The target is a DUF190 domain-containing protein from Gammaproteobacteria.

Target sequence: MNERQIVIARVHTLEGHDHFNQVLSILHEQKIAGVTVIRGIAGVGASGELHTSSLLSLSLELPIIIEFYDAPEQVEHTIEVLKAKLDLRHIVSWSARAHI

Starting minibinder sequence: SNFAALGGTPAERRRALREARRSRSDVREALEAARRGEPVDYREFAERVRRLFDDYLTLAFVSQGSEDPERVERYLERMRRDRREAKRVLRAMQ

Modelled complex:
Amino acid sequence: MNERQIVIARVHTLEGHDHFNQVLSILHEQKIAGVTVIRGIAGVGASGELHTSSLLSLSLELPIIIEFYDAPEQVEHTIEVLKAKLDLRHIVSWSARAHI
Amino acid sequence: SNFAALGGTPAERRRALREARRSRSDVREALEAARRGEPVDYREFAERVRRLFDDYLTLAFVSQGSEDPERVERYLERMRRDRREAKRVLRAMQ
């Protein structure tokens, strides 16, 4: 038996106004099993504004994604803590299988 | 495991802090030059700001679990402030 049900979540942030350290601190306190920080090279936010690394001023606003995973209940609880403490609105999640 | 847990060793934290200090100094040097009205190369300045942000992300990551999280947060806030100031100057140069 080398499969486990997990939930993967992504916190989508932009530089300048995100709570990057505070998100990481919450993930650490919740003992989240896996965390990866992903720096995007381009993206379009809810406002429709384009963010790319190829535009000099816009390269300073690249999207940052904090991706984490754990057992479903743990991730669901952690999302609720994030929303309550940081008023985050751009958290997406999905169910997956971990093959260990 | 390379990515199993947040935080870093004391050596990794010291290294990240050294890099953060260097990238902050590089950005502040360009900011002061711009304030004096001296010519500042846009691409070079933008690269300094990019390195500052990379060092900010790294420092935040390796500092989780620090014995003095308030001190870490104050330093990270100074990095954010320097970056905001630099972005304003870069936008004005366009």
């Amino acid at each position: 038996m080398n499969e486990r049900q997990i939930v993967i979540a992504r916190v989508h942030t932009l530089e300048g106004h995100d709570h990057f350290n505070q998100v990481l601190s919450i993930l650490h306190e919740q003992k989240i099993a896996g965390v990866t920080v992903i720096r995007g090279i381009a993206g379009v936010g809810a406002s429709g504004e384009l963010h790319t690394s190829s535009l000099l001023s816009l390269s300073l606003e690249l999207p940052i994604i904090i991706e984490f995973y754990d057992a479903p209940e743990q991730v669901e609880h952690t999302i609720e803590v994030l929303k309550a403490k940081l008023d985050l609105r751009h958290i997406v999640s999905w169910s997956a299988r971990a093959h260990i | 495991s390379n990515f199993a847990a947040l935080g870093g060793t004391p050596a990794e934290r010291r290294r990240a802090l050294r890099e953060a200090r260097r990238s902050r100094s590089d950005v502040r040097e360009a900011l002061e030059a711009a304030r004096r009205g001296e010519p500042v190369d846009y691409r070079e300045f933008a690269e300094r700001v990019r390195r500052l942000f990379d060092d900010y992300l790294t420092l935040a990551f390796v500092s989780q679990g620090s014995e003095d999280p308030e001190r870490v947060e104050r330093y990270l806030e100074r990095m954010r402030r320097d970056r905001r100031e630099a972005k304003r100057v870069l936008r004005a140069m366009q």

All structures and binding outcomes here come from computation, not measurement.

Round 1 tests the F53N, D54Q, A60H and G65H variant. The predicted verdict is a greatly impaired binder. On the starting binder's helix 2, Phe53 rests against target Glu15 and Ile64, Asp54 forms a salt bridge with target Arg39, and Ala60 meets target Phe20 and Asn21. Gly65, in the next loop, grazes target His28. The variant cannot be placed reliably, perhaps because it gives up both a ring and a charge while adding bulk. The starting design remains the reference.

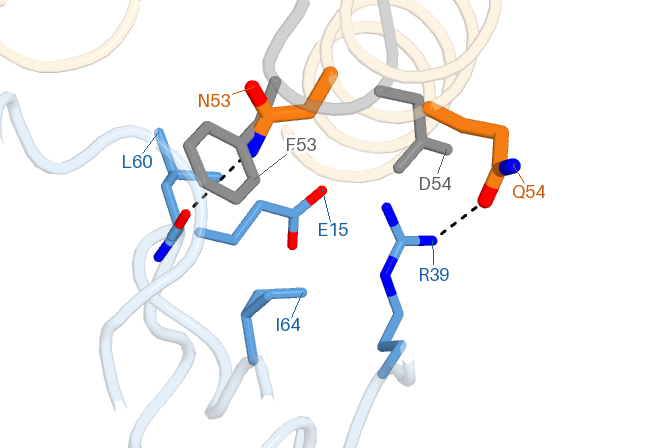
F53N and D54Q, with old side chains gray, new ones orange, and target Glu15, Arg39, Leu60 and Ile64 blue. Each close-up shows one of several predicted models, with close polar atoms joined by dashes; some don't hold up in repeat predictions, and the text doesn't count them.

In round 2, introducing Q64K, R80Q, R83Y and K87I produces a predicted gain in binding. The binder's loop residue Lys64 hydrogen bonds to target Asn21 and Ser25, much as glutamine did, and adds packing against Ser25. On helix 3, Tyr83 replaces a salt bridge to target Glu15 with a hydrogen bond and lies against Gly16. Ile87 gives up a salt bridge to target Glu61 but reaches Leu55 as well as Leu60, while Gln80 makes only faint contact. Broader packing may outweigh the lost charge pairs. All four changes enter the reference.

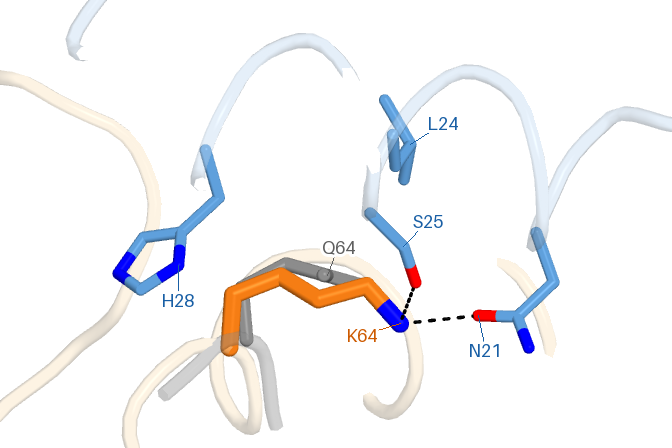
Q64K beside target Asn21, Leu24, Ser25 and His28.

Round 3 sets V49A and F53M against the reference: predicted binding is stronger. On helix 2, Ala49 keeps valine's contact with target Leu60, and Met53 stays against target Glu15 but leaves Ile64. Binder Arg50 gains a salt bridge to Glu15 and a hydrogen bond to the backbone of target Ser59, despite lying near the positive Arg39. Slimmer neighbors may give it room to settle. Both changes are kept.

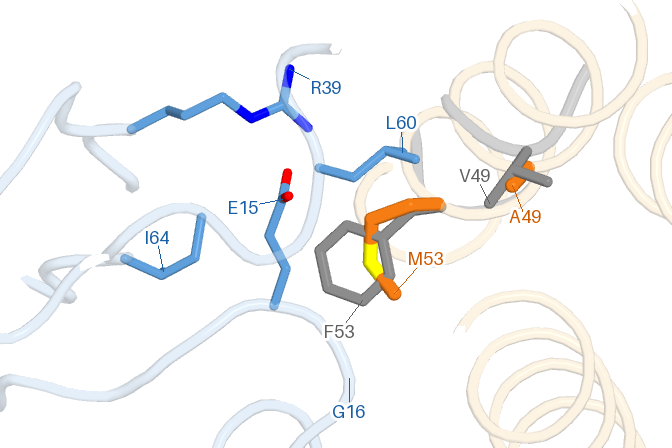
F53M and V49A near target Glu15, Arg39, Leu60 and Ile64.

For round 4, L6Y with R84S, the predicted binding outlook is strongly negative. The binder's loop residue Leu6 nestles among target Leu24, Leu27, His28 and Val35. Tyrosine adds hydrogen bonds to the backbone there but loses packing against Leu24. On helix 3, serine forfeits Arg84's salt bridge to target Asp18 and hydrogen bond to the Gly16 backbone. Either change could be responsible, and neither is kept.

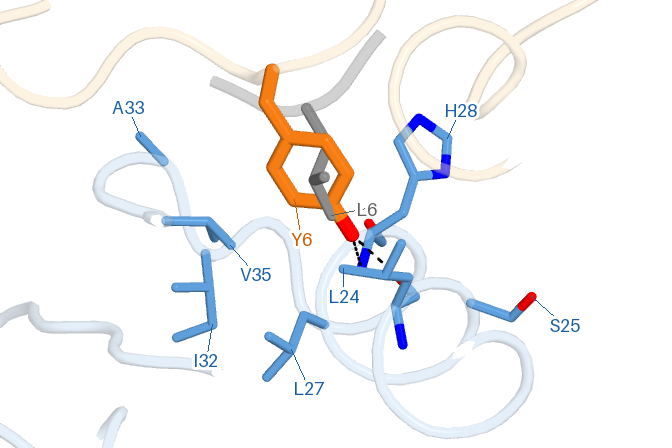
L6Y among target Leu24, Leu27, His28 and Val35.

Round 5 tests the E47L and L57Q variant. The computed verdict is a roughly equivalent binder. Both sites lie on helix 2, where position 47 has no lasting target contact before or after. Gln57 preserves leucine's contact with target Phe20 and adds hydrogen bonds to Glu15 and Arg39. These may only repay the cost of taking polar groups out of water. The reference stands.

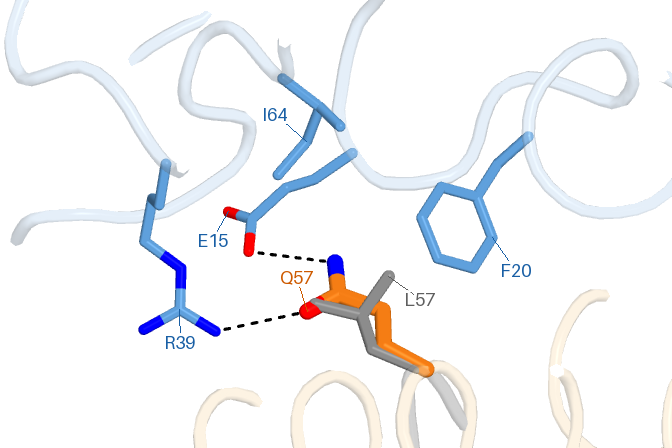
L57Q with target Glu15, Phe20, Arg39 and Ile64.

In round 6, introducing R21E, L57Q and F61W produces a gain in modelled binding. On helix 2, Trp61 covers target Leu24 in addition to Val35 and Val37, which phenylalanine already reached. Gln57 repeats its round 5 hydrogen bonds, and binder position 21, on helix 1, still has no steady partner. Fuller coverage of a hydrophobic patch is a plausible explanation, although the tryptophan is not tested alone. All three changes carry forward.

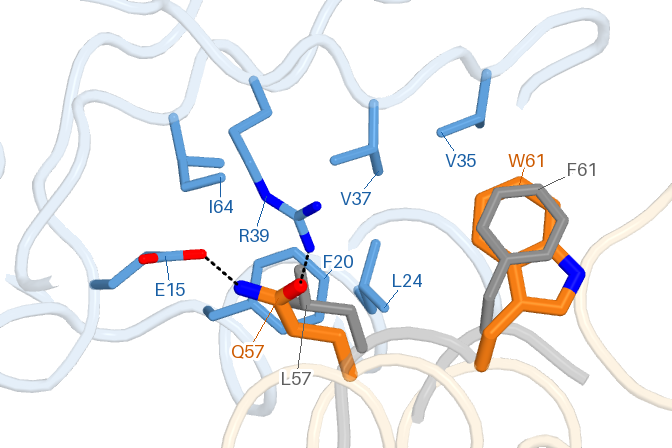
L57Q and F61W facing target Glu15, Phe20, Leu24, Val35, Val37 and Arg39.

Round 7 compares D54Q, Q80K and R84S with the reference: predicted binding is far weaker. In the reference, binder Asp54 pairs with target Arg39, while Gln80 and Arg84 hydrogen bond to the target loop at Asp18 and Gly16, respectively. The variant yields no trustworthy complex, possibly because polar anchors on two helices are disturbed together. The changes are dropped.

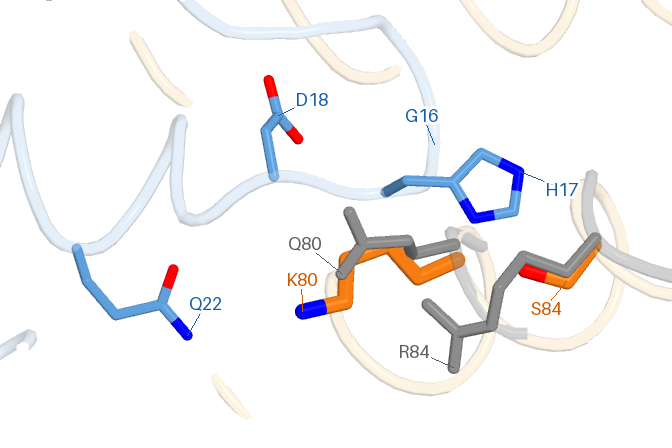
Q80K and R84S, overlaid on the earlier pose, near target Gly16, His17 and Asp18.

For round 8, W61F with K64Q, the computed binding outlook is negative. Both changes restore starting residues. Phe61 holds target Leu24 and Val37 but misses Val35, while Gln64 keeps much the same partners as lysine. The hydrogen bonds from binder Glu73 to target Asn21 and from binder Gln80 to target Asp18 also disappear, suggesting a looser fit overall. The reference keeps Trp61 and Lys64.

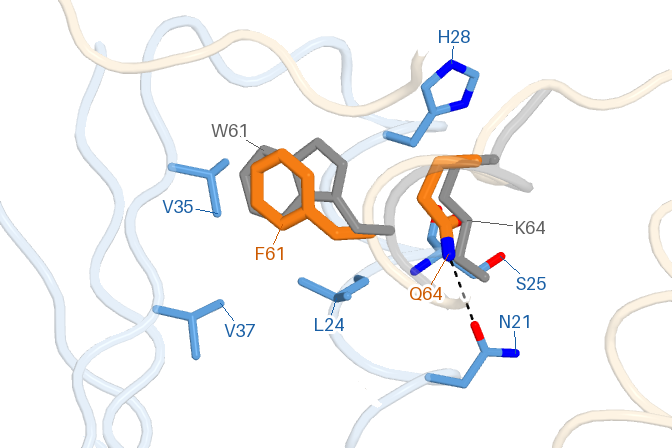
K64Q and W61F against target Asn21, Leu24, Ser25, His28, Val35 and Val37.

Round 9 tests the F3I and G65Q variant. The predicted verdict is an impaired binder. In the binder's opening loop, Phe3 spreads over target Gly34, Val35 and Tyr69, whereas isoleucine merely brushes Ala33. Gln65, like glycine, hardly reaches target His28. The lost aromatic packing may outweigh a new hydrogen bond from the binder's Lys64 backbone to that histidine. Neither change is retained.

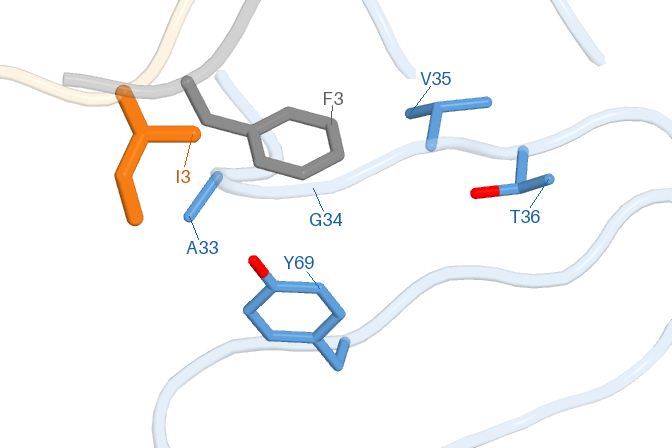
F3I near target Ala33, Gly34, Val35 and Tyr69.

In round 10, introducing L6F and E73D produces a predicted gain in binding. Phe6 meets the same target residues as leucine: Leu24, Leu27, His28 and Val35. On helix 3, the shorter Asp73 preserves the hydrogen bond to target Asn21. These unchanged partners do not explain the gain, although a ring without tyrosine's hydroxyl may fill the largely nonpolar site better. Both changes join the reference.

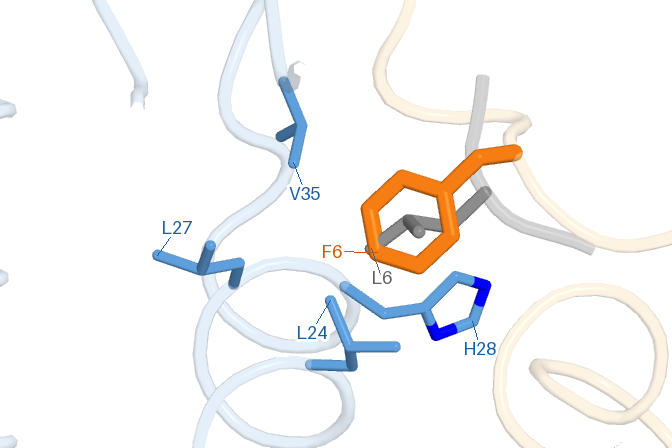
L6F surrounded by target Leu24, Leu27, His28 and Val35.

Round 11 sets Y56F and Q80H against the reference: modelled binding is far weaker. Tyr56, on helix 2, leans on target Phe20, and binder Gln80 hydrogen bonds to both the side chain and backbone of target Asp18. Histidine may be unable to copy that geometry, but without a dependable model of the complex, the missing tyrosine hydroxyl cannot be excluded as a cause. Both changes are discarded.

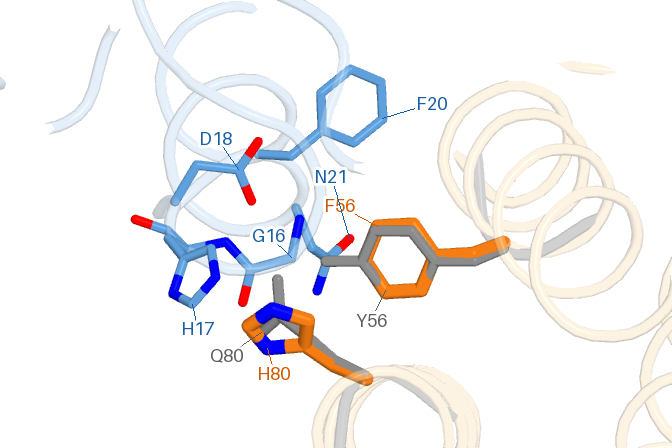
Q80H and Y56F, overlaid on the earlier pose, near target Gly16, Asp18 and Phe20.

For round 12, M53G with D73E, the predicted binding outlook is strongly negative. Glycine removes the side chain that lies against target Glu15 and tends to destabilize helices. Glu73 bonded to target Asn21 in earlier references, so suspicion falls mainly on the glycine, though no reliable bound structure emerges to check this. The reference is unchanged.

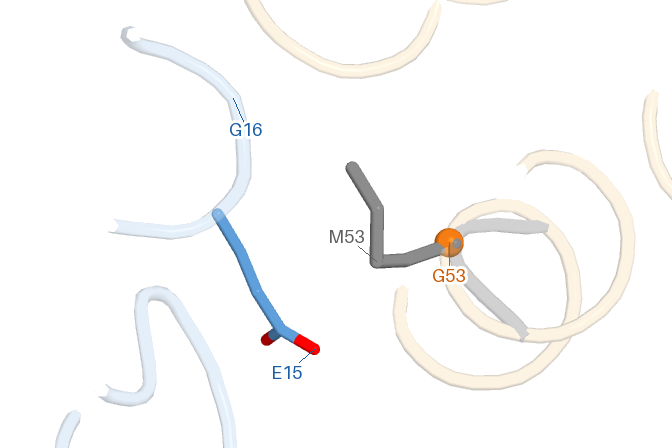
M53G, overlaid on the earlier pose, beside target Glu15 and Gly16.

Round 13 tests the M53L and W61I variant. The computed verdict is a greatly impaired binder. Leu53 still meets target Glu15, but Ile61 contacts target Phe20 instead of the Leu24, Val35 and Val37 patch that tryptophan covered. Binder Ala49 and Arg50 also lose packing against target Leu60 and Ser59. Isoleucine seems too small to span the patch, although Leu53 may share the blame. Neither is adopted.

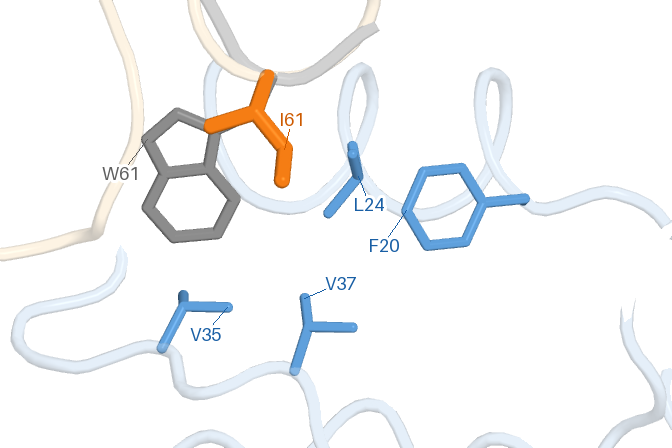
W61I with target Phe20, Leu24, Val35 and Val37.

In round 14, introducing M53H, K64L and Q80S produces a large predicted loss in binding. His53 leaves target Glu15, Leu64 cannot make lysine's hydrogen bonds to target Asn21 and Ser25, and the short Ser80 loses hold of target Gly16 and Asp18. The binder shifts, with its Phe3 replacing Phe6 against target Leu24 and Leu27. This suggests that the lost contacts help keep the interface aligned. The reference stays.

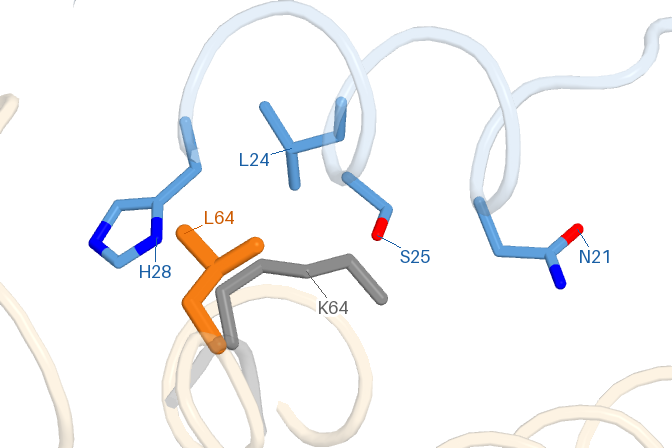
K64L beside target Asn21, Leu24, Ser25 and His28.

Round 15 compares N2R, F3P, A60Q and L90K with the reference: predicted binding is far weaker. Binder Asn2 has no steady partner, and Phe3 and helix 3's Leu90 only skim the target in this reference. Ala60, however, sits against target Phe20 and Asn21, where glutamine may be too bulky, as histidine may have been in round 1. Proline could also distort the opening loop. With no credible placement of the variant, the cause stays open, and the changes are dropped.

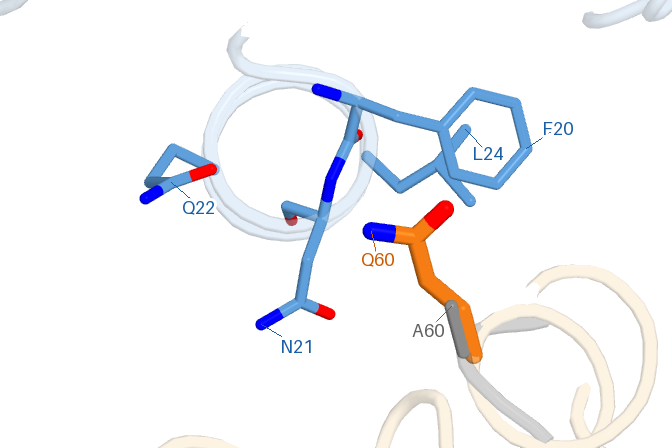
A60Q, overlaid on the earlier pose, near target Phe20, Asn21 and Leu24.

For round 16, combining D54W, W61F, D73H and R91K, the computed binding outlook is strongly negative. The changes remove the acidic partners of target Arg39 and Asn21, shrink the ring over target Leu24, Val35 and Val37, and shorten the helix 3 side chain that pairs with target Glu61. No convincing complex results, so the damage cannot be apportioned. None is kept.

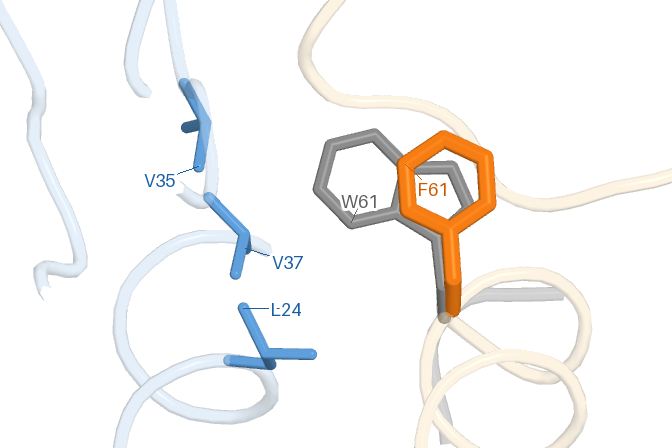
W61F, overlaid on the earlier pose, facing target Leu24, Val35 and Val37.

Round 17 tests the D54T and L90V variant. The predicted verdict is an impaired binder. Neutral Thr54 reduces the salt bridge with target Arg39 to a glancing contact, while Val90 gains packing against target Ser57 and Leu60. Binder Gln80 also loses its hydrogen bond to the side chain of target Asp18. The added packing apparently cannot offset the losses, and neither change is kept.

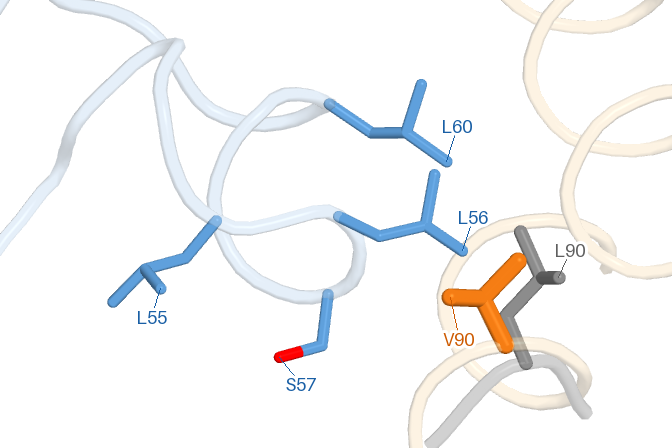
L90V near target Leu55, Leu56, Ser57 and Leu60.

The best design overall is the reference established in round 10, which is predicted to bind far better than the start. It carries L6F, R21E, V49A, F53M, L57Q, F61W, Q64K, E73D, R80Q, R83Y and K87I.

Final sequence: SNFAAFGGTPAERRRALREAERSRSDVREALEAARRGEPVDYREFAERARRLMDDYQTLAWVSKGSEDPERVDRYLERMQRDYREAIRVLRAMQ

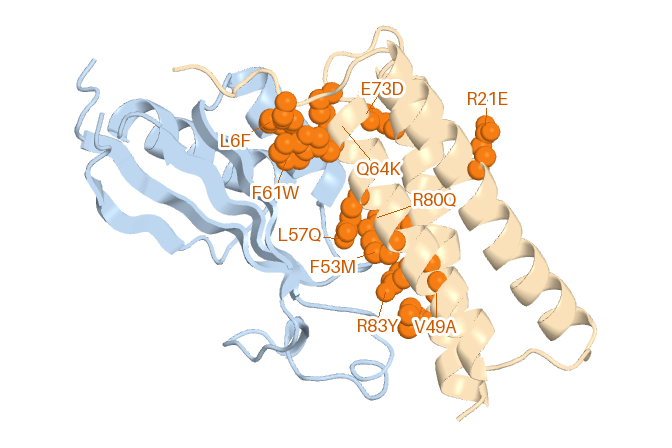
The final complex, with the target pale blue, the binder pale orange and side chains that differ from the start as orange spheres.

Against this target, the predictions favor aromatic coverage of the hydrophobic surface around Leu24, Leu27, Val35 and Val37, supplied by binder Phe6 and Trp61. Near target Glu15 and Leu60, they favor a flexible Met53 beside a small Ala49, with Tyr83 and a nonpolar Ile87 adding packing from helix 3. Target Phe20 is met by binder Tyr56, Gln57 and a compact Ala60.

The favored designs also give the target's polar groups matching partners: an acidic Asp54 for target Arg39, hydrogen bonding Lys64 and Asp73 around target Asn21, Gln80 and Arg84 at the target's Gly16 to Asp18 loop, and a basic Arg91 for target Glu61.

The predictions disfavor variants that neutralize binder Asp54, enlarge Ala60, shrink Trp61, shorten Arg84 to serine, or replace Met53 or Gln80. Because every round combines changes, these preferences are inferred from recurring patterns, and new hydrogen bonds alone do not guarantee stronger predicted binding.